Designing a minibinder against a Nannocystis acyl carrier protein

The binder covers a patch of helices and loops on an acyl carrier protein from Nannocystis, where exposed hydrophobic side chains lie among polar and charged ones.

Target sequence: MTEAEIARTIHAYYLASYPHLGRTLEYDTDLLNEWFVDSLGIVQTVQFLEDTFAIDVARADIQVDNFHSVRALAAYVRRKLG

Starting binder, a helical minibinder of 75 residues: SKKDEVFFEAVLYLLPTLEAIQEAGSEEAYEELKEADEEFHEIVREADDFTDEELEELLEEFEEVLEEILEEALQ

Predicted starting complex, target first:
Amino acid sequence: MTEAEIARTIHAYYLASYPHLGRTLEYDTDLLNEWFVDSLGIVQTVQFLEDTFAIDVARADIQVDNFHSVRALAAYVRRKLG
Amino acid sequence: SKKDEVFFEAVLYLLPTLEAIQEAGSEEAYEELKEADEEFHEIVREADDFTDEELEELLEEFEEVLEEILEEALQ
């Protein structure tokens, strides 16, 4: 999968998971401070990424640099897929 | 930032806690965990005047609540 295809998949996931926010989600939108994804939301994101992309998300990778936006997540997944 | 650090430390605590609750099959414990997580993050988001130490204390309180929820689910 290309990084663009990964980003579209993650973007659709967040729109489906947070339908009540009523705002457009941009790829650079801060998921933590602007989209209000909480810690449980990040845990659920990890489960989604592992199930959808067949990757293993290491505990050391669970950090703001990889999880702050759809774009960051897509880049992370792209790197894990090799 | 200290808020980011506290946020992701909470994630690392939640991962095994959620897994254990799911294995126990307790929908009530899951709903309690969800409510506790929402409350914790609402406070952290509004905690612009909190010191690093106060943020750590919030995290510790959250972790204690999670331990109680899990303990009840395993009874």
């Amino acid at each position: 999968m290309t990084e663009a295809e990964i980003a579209r998949t993650i973007h659709a996931y967040y729109l489906a998971s947070y339908p009540h926010l009523g705002r457009t989600l941009e790829y650079d939108t801060d998921l933590l401070n602007e989209w209000f994804v909480d810690s449980l939301g990040i845990v659920q994101t990890v489960q989604f990424l592992e199930d959808t992309f067949a990757i293993d998300v290491a505990r050391a990778d669970i950090q703001v640099d990889n999880f702050h936006s759809v774009r960051a997540l897509a880049a992370y997944v792209r790197r894990k897929l090799g | 930032s200290k808020k980011d650090e506290v946020f992701f430390e909470a994630v690392l605590y939640l991962l095994p806690t959620l897994e254990a609750i799911q294995e126990a099959g307790s929908e009530e414990a899951y709903e309690e965990l969800k409510e506790a997580d929402e409350e914790f993050h609402e406070i952290v988001r509004e905690a612009d005047d909190f010191t690093d130490e106060e943020l750590e204390e919030l995290l510790e309180e959250f972790e204690e609540v999670l331990e109680e929820i899990l303990e009840e689910a395993l009874q």

All structures here are computed, and every effect on binding comes from a calculation rather than an experiment. Each round makes swaps in the template, the best binder so far. Swaps always refer to the binder, and target residues are marked as such.

1. What does p.Asp4Ser/p.Phe7Tyr do in helix 1, where Asp4 has no steady partner and Phe7 touches target Leu32, Asp38, Ser39 and Ile42? Predicted binding is reduced. Ser4 grazes target Val64, while Tyr7 hydrogen-bonds to the backbone of target Val37 and Asp38 but leaves Ser39 and Ile42. The added hydroxyl may seat the ring less favorably.

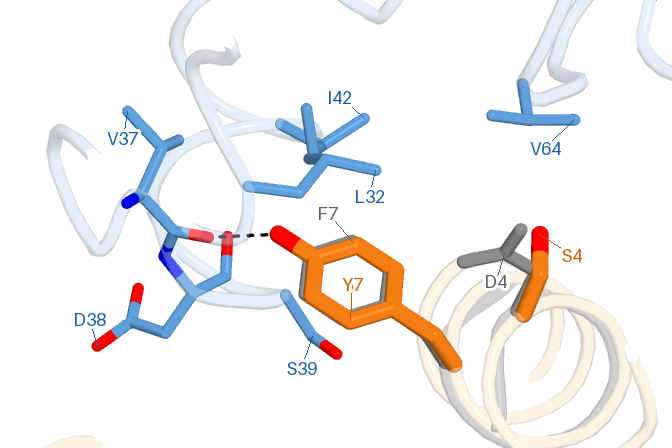
Swaps p.Asp4Ser/p.Phe7Tyr near target Leu32, Asp38 and Val64, with old side chains gray, new ones orange and target residues blue. These views use one predicted model apiece and draw its polar contacts as dashes; the description keeps to bonds found in a majority of the models.

2. Leu14, Leu33 and Lys34 meet target Leu40, and Leu15 meets target Val43. How does p.Leu14Phe/p.Leu15Ala/p.Leu33Tyr/p.Lys34Asn fare? It comes out behind in the prediction. Tyr33 hydrogen-bonds to target Asp38 and the Leu40 backbone, but Phe14 has no steady contact, and Ala15 and Asn34 hardly reach the target. Lost hydrophobic packing probably outweighs the new bonds.

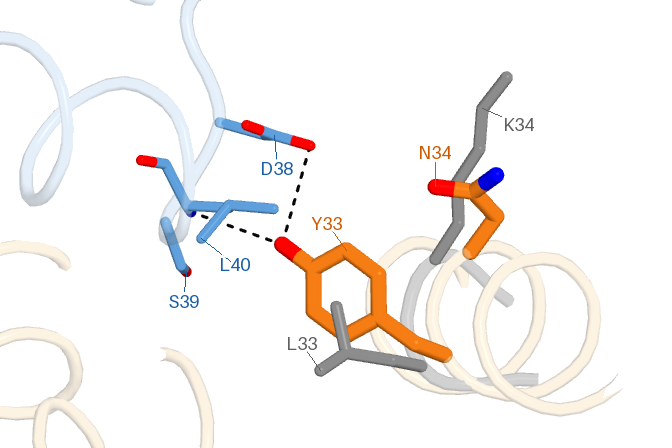
Swaps p.Leu33Tyr/p.Lys34Asn near target Asp38 and Leu40, with the old binder overlaid on the new pose.

3. Leu14 rests against target Ser39 and Leu40, and Lys34, in helix 2, against the same leucine. What follows from p.Leu14Val/p.Lys34Trp? Predicted binding is greatly reduced. The complex cannot be modelled reliably, so no contacts explain the loss.

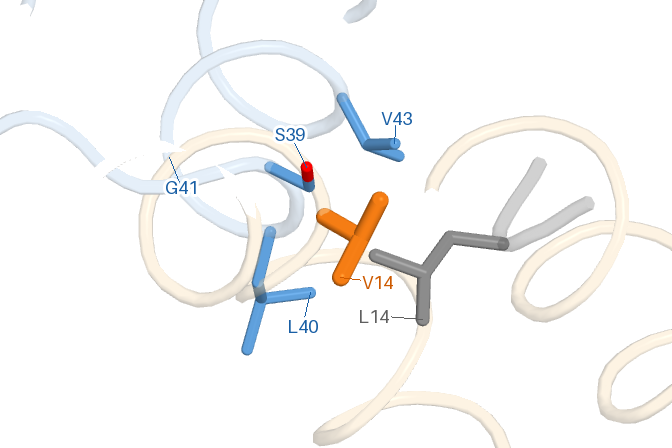
Swap p.Leu14Val near target Ser39 and Leu40, overlaid on the earlier pose.

4. Phe7 and Leu14 both touch target Ser39, the former also through a backbone hydrogen bond. Does p.Phe7Tyr/p.Leu14Gln help or hurt? The pair is predicted to diminish binding. Gln14 hydrogen-bonds to target Ser39, while Tyr7 trades that backbone bond for others to target Val37 and Asp38. Gln14 gives up the packing against target Leu40, a possible cost, although the tyrosine could also contribute.

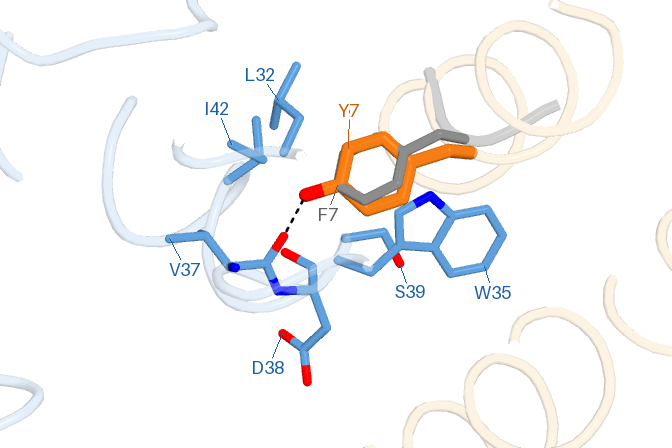
Swap p.Phe7Tyr among target Trp35, Val37, Asp38 and Ser39.

5. Phe8 nestles among target Leu32, Ile62, Gln63, Val64 and Phe67, Leu14 and Asp37 meet target Ser39 and Leu40, and Gln22 grazes target Gln47. What comes of p.Phe8Leu/p.Leu14Phe/p.Gln22Thr/p.Asp37Leu? The variant falls far behind in the prediction. Leu8 misses target Ile62 and Phe67, Phe14 again lacks a steady partner, and Leu37 loses the aspartate's hydrogen bond to the target Leu40 backbone. An underfilled hydrophobic pocket may be part of the cause.

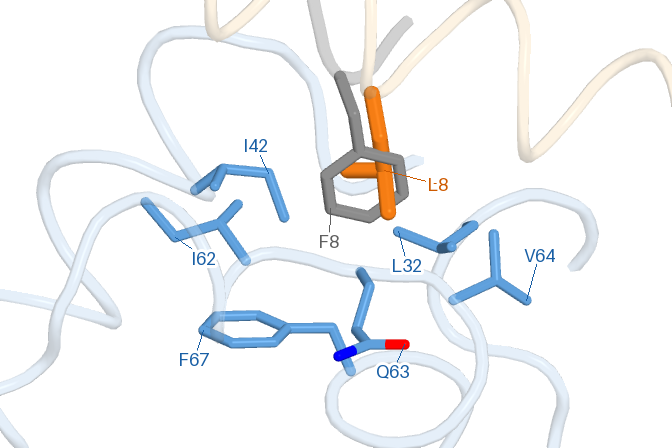
Swap p.Phe8Leu among target Leu32, Ile62, Val64 and Phe67.

6. Leu12 touches target Arg59 and Ile62, with a backbone hydrogen bond to the arginine, while Lys34 lies against target Leu40. What is the effect of p.Leu12Tyr/p.Lys34Trp? Predicted binding drops sharply. Tyr12 keeps only the packing against target Arg59, and Trp34 merely brushes target Asp38. These rings may fit less well than the aliphatic chains they replace.

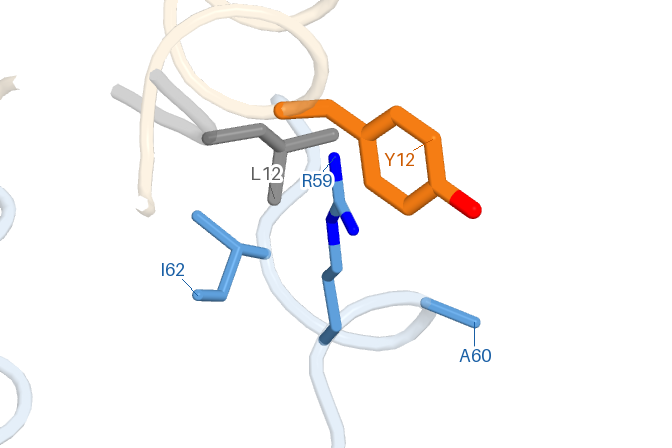
Swap p.Leu12Tyr beside target Arg59 and Ile62.

7. Leu15 covers target Val43, and Asp37 bonds to the target Leu40 backbone while lying near the like charge of target Asp38. Where does p.Leu15Tyr/p.Asp37Phe land? It comes out far behind in the prediction. No dependable pose emerges, so crowding by the rings is only a guess.

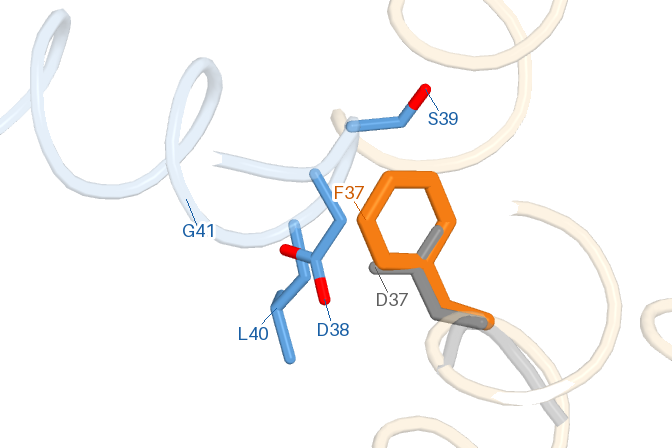
Swap p.Asp37Phe near target Asp38 and Leu40, overlaid on the earlier pose.

8. Leu15 and Leu18 share target Val43, Lys34 touches target Leu40, and His41 lies against target Asp38 and hydrogen-bonds to Ser39. What about p.Leu15Met/p.Leu18Phe/p.Lys34Gln/p.His41Tyr? These swaps are predicted to diminish binding greatly. The binder's placement is uncertain, and no single swap can be blamed.

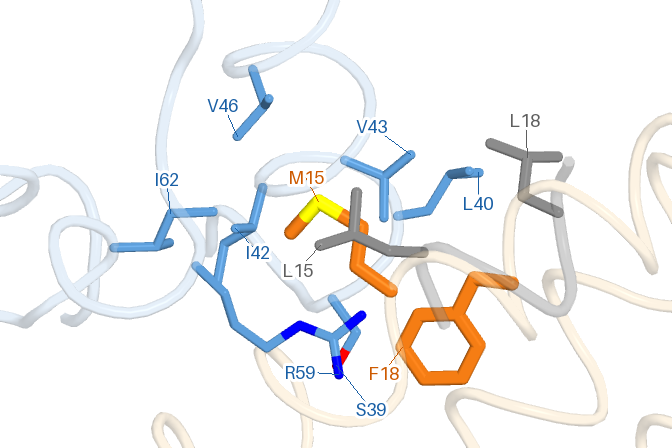
Swaps p.Leu15Met/p.Leu18Phe near target Leu40, Val43 and Ile62.

9. With Leu15 on target Val43, and Asp37 beside target Asp38, Ser39 and Leu40, what does p.Leu15Arg/p.Asp37Ala do? Predicted binding is improved, and this variant becomes the template. Arg15 packs against target Val43 and Ile62, forms a salt bridge with Glu50 and hydrogen-bonds to the Val57 backbone. Ala37 still touches target Leu40. Arginine's long stem and charged tip seem to suit this mixed surface, while alanine may relieve repulsion without adding bulk. Neither swap is tested alone.

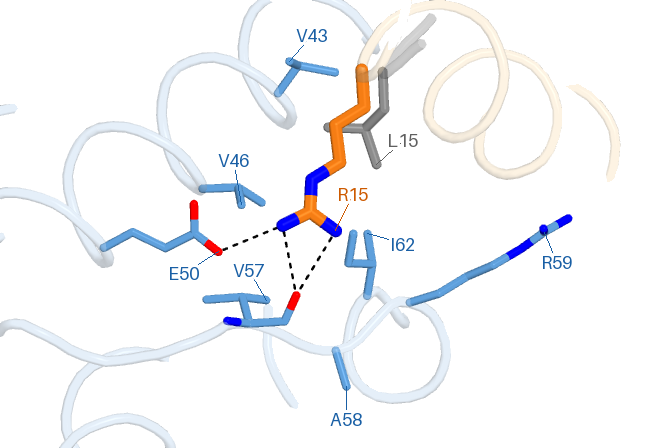
Swap p.Leu15Arg among target Val43, Glu50, Val57 and Ile62.

10. Leu18 touches target Val43, Glu38 grazes target Asp38, and Tyr30 and His41 hydrogen-bond to target Gln44 and Ser39, respectively. How does p.Leu18Gly/p.Tyr30His/p.Glu38Trp/p.His41Arg compare? Predicted binding is much reduced. The model settles on no trustworthy pose, though glycine could plausibly both remove packing and loosen helix 1.

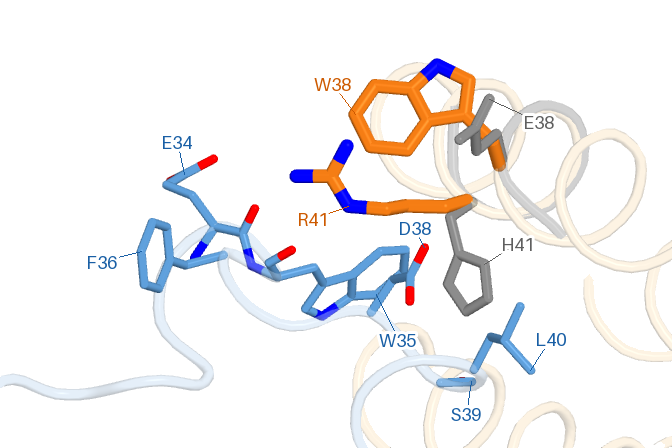
Swaps p.Glu38Trp/p.His41Arg near target Trp35, Asp38 and Ser39, overlaid on the earlier pose.

11. Phe7, His41 and Val44 all meet target Trp35 in this template, Phe7 also reaches target Leu32 and Ile42, and Glu19 brushes target Gln47. What happens with p.Phe7Thr/p.Glu19Gln/p.His41Asn/p.Val44Phe? The design comes out behind in the prediction. Asn41 hydrogen-bonds to target Asp38 and Ser39, but Thr7 touches only that serine, and Gln19 and Phe44 lack steady partners. Losing the broad ring at position 7 probably contributes.

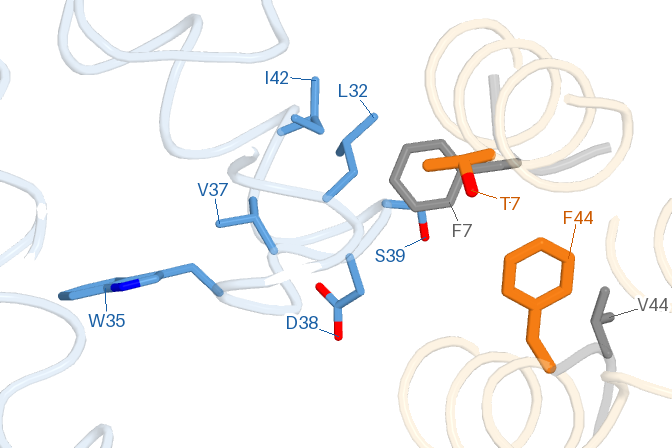
Swaps p.Phe7Thr/p.Val44Phe near target Leu32, Trp35 and Ile42.

12. Leu14 sits against target Ser39 and Leu40, and Leu33 just reaches that leucine. Does p.Leu14Tyr/p.Leu33Tyr change anything? It is predicted to diminish binding severely. The rings may be too bulky here, but there is no reliable complex to confirm it.

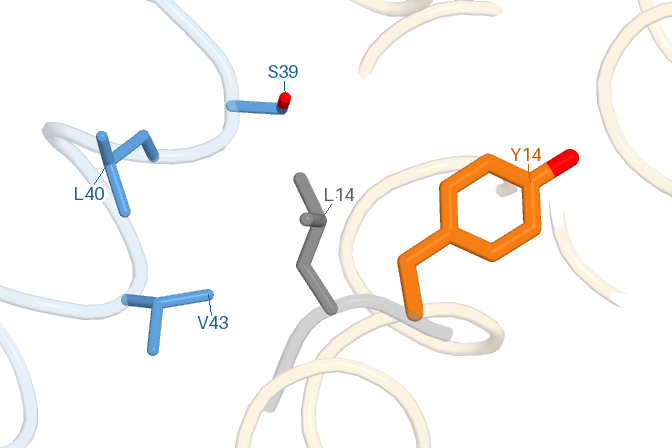
Swap p.Leu14Tyr beside target Ser39, Leu40 and Val43.

13. Phe8 and Val11 share target Ile62, Arg15 pairs with target Glu50, and His41 bonds to target Ser39. What results from p.Phe8Met/p.Val11Leu/p.Arg15Trp/p.His41Tyr? Predicted binding falls steeply. The pose is too uncertain to read, although tryptophan cannot supply the salt bridge, which may be one cost.

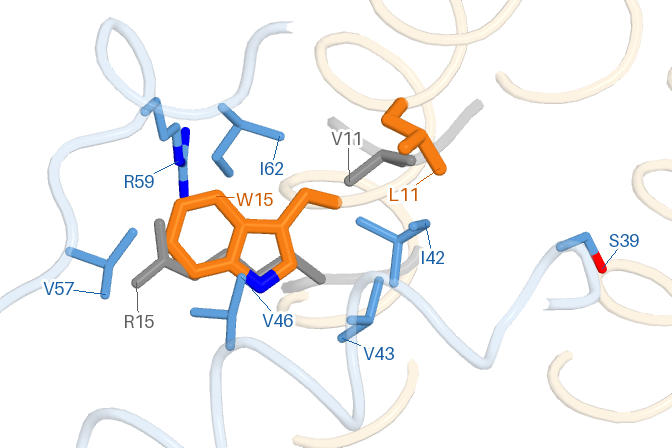
Swaps p.Val11Leu/p.Arg15Trp near target Ile42, Val43 and Ile62.

14. Neither Thr17 in helix 1 nor Glu53 in helix 3 steadily touches the target. How does p.Thr17Ile/p.Glu53Ala fare? It is predicted to boost binding, and both swaps enter the template. The new residues also lack steady contacts, but Phe8, Leu12 and Leu18 gain packing against target Phe67, Ile62 and Leu40, respectively, while Ala37 leaves that leucine. The effect is presumably indirect, perhaps through how the helices settle.

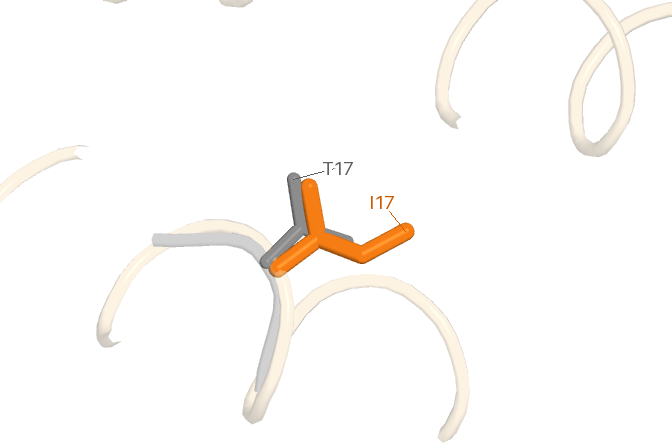
Swap p.Thr17Ile, with no target residue close enough to draw.

15. Tyr30 hydrogen-bonds to target Gln44, Glu38 and Val44 skim target Asp38 and Trp35, and Phe62 in helix 3 has no steady partner. What does p.Tyr30Phe/p.Glu38Ala/p.Val44His/p.Phe62Tyr bring? It comes out ahead in the prediction and becomes the template. Tyr62 hydrogen-bonds to target Ser39, and Leu14 gains target Val43. Phe30 loses the tyrosine's bond, Ala38 still skims target Asp38, and His44 has no steady contact. The new bond and less negative charge near target Asp38 may both help.

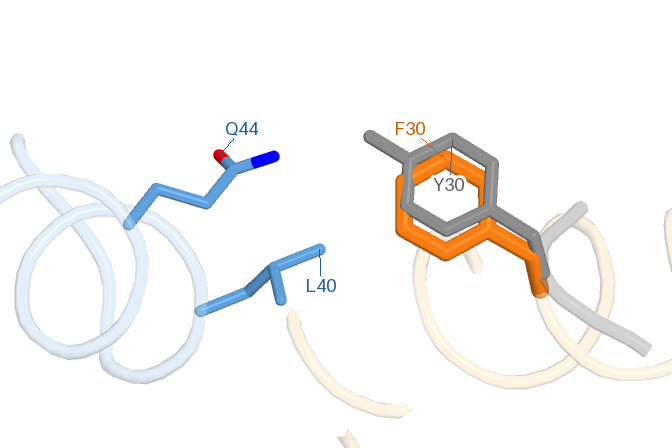
Swap p.Tyr30Phe beside target Leu40 and Gln44.

16. Arg15 engages target Val43, Glu50, Val57 and Ile62, while Leu33 grazes target Leu40. Where does p.Arg15Met/p.Leu33Trp land? Predicted binding is greatly reduced. Trp33 packs against target Leu40 and Val43, but Leu14 and Leu18 lose that leucine, and Met15 retains only the valine. The loss probably reflects arginine's missing polar bonds, displacement by tryptophan, or both.

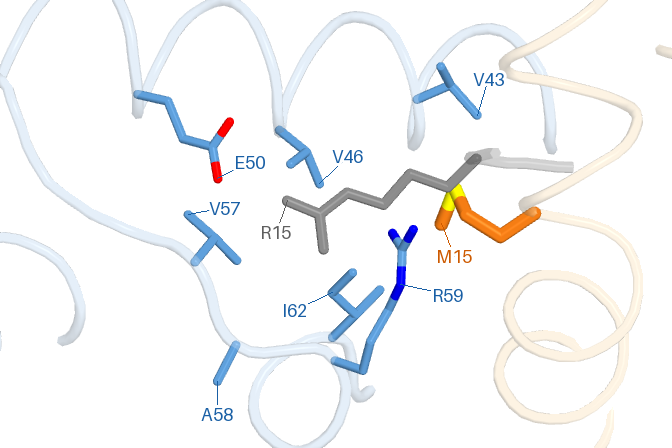
Swap p.Arg15Met among target Val43, Glu50, Val57 and Ile62.

The best design is the template from round 15, far ahead of the start in predicted binding. It carries p.Leu15Arg/p.Thr17Ile/p.Tyr30Phe/p.Asp37Ala/p.Glu38Ala/p.Val44His/p.Glu53Ala/p.Phe62Tyr, and its interface is modelled with confidence.

Final sequence: SKKDEVFFEAVLYLRPILEAIQEAGSEEAFEELKEAAAEFHEIHREADDFTDAELEELLEEYEEVLEEILEEALQ

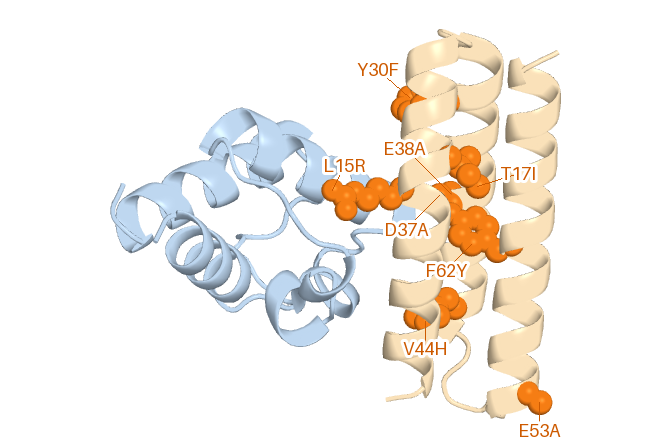
The whole final complex, with the target pale blue, the binder pale orange and side chains that differ from the start as orange spheres.

Because every round combines swaps, preferences at single positions are inferences. The predictions favor an interface carried by helix 1: phenylalanines at 7 and 8 over target Leu32, Ile42, Val64 and Phe67, and aliphatic side chains at 11, 12, 14 and 18 over target Leu40, Ile42, Val43 and Ile62. At 15 they favor arginine, which crosses hydrophobic surface to reach target Glu50. Around this core, Gln22 and Tyr62 hydrogen-bond to target Gln47 and Ser39, Lys34 covers target Leu40, and His41 and Arg45 meet target Phe36.

Near target Asp38, the predictions favor small, uncharged side chains at binder positions 37 and 38. They disfavor designs that replace either helix 1 phenylalanine in the interface, give up Leu14 or Arg15, or put large rings at 12, 14, 15, 18, 33, 34 or 37.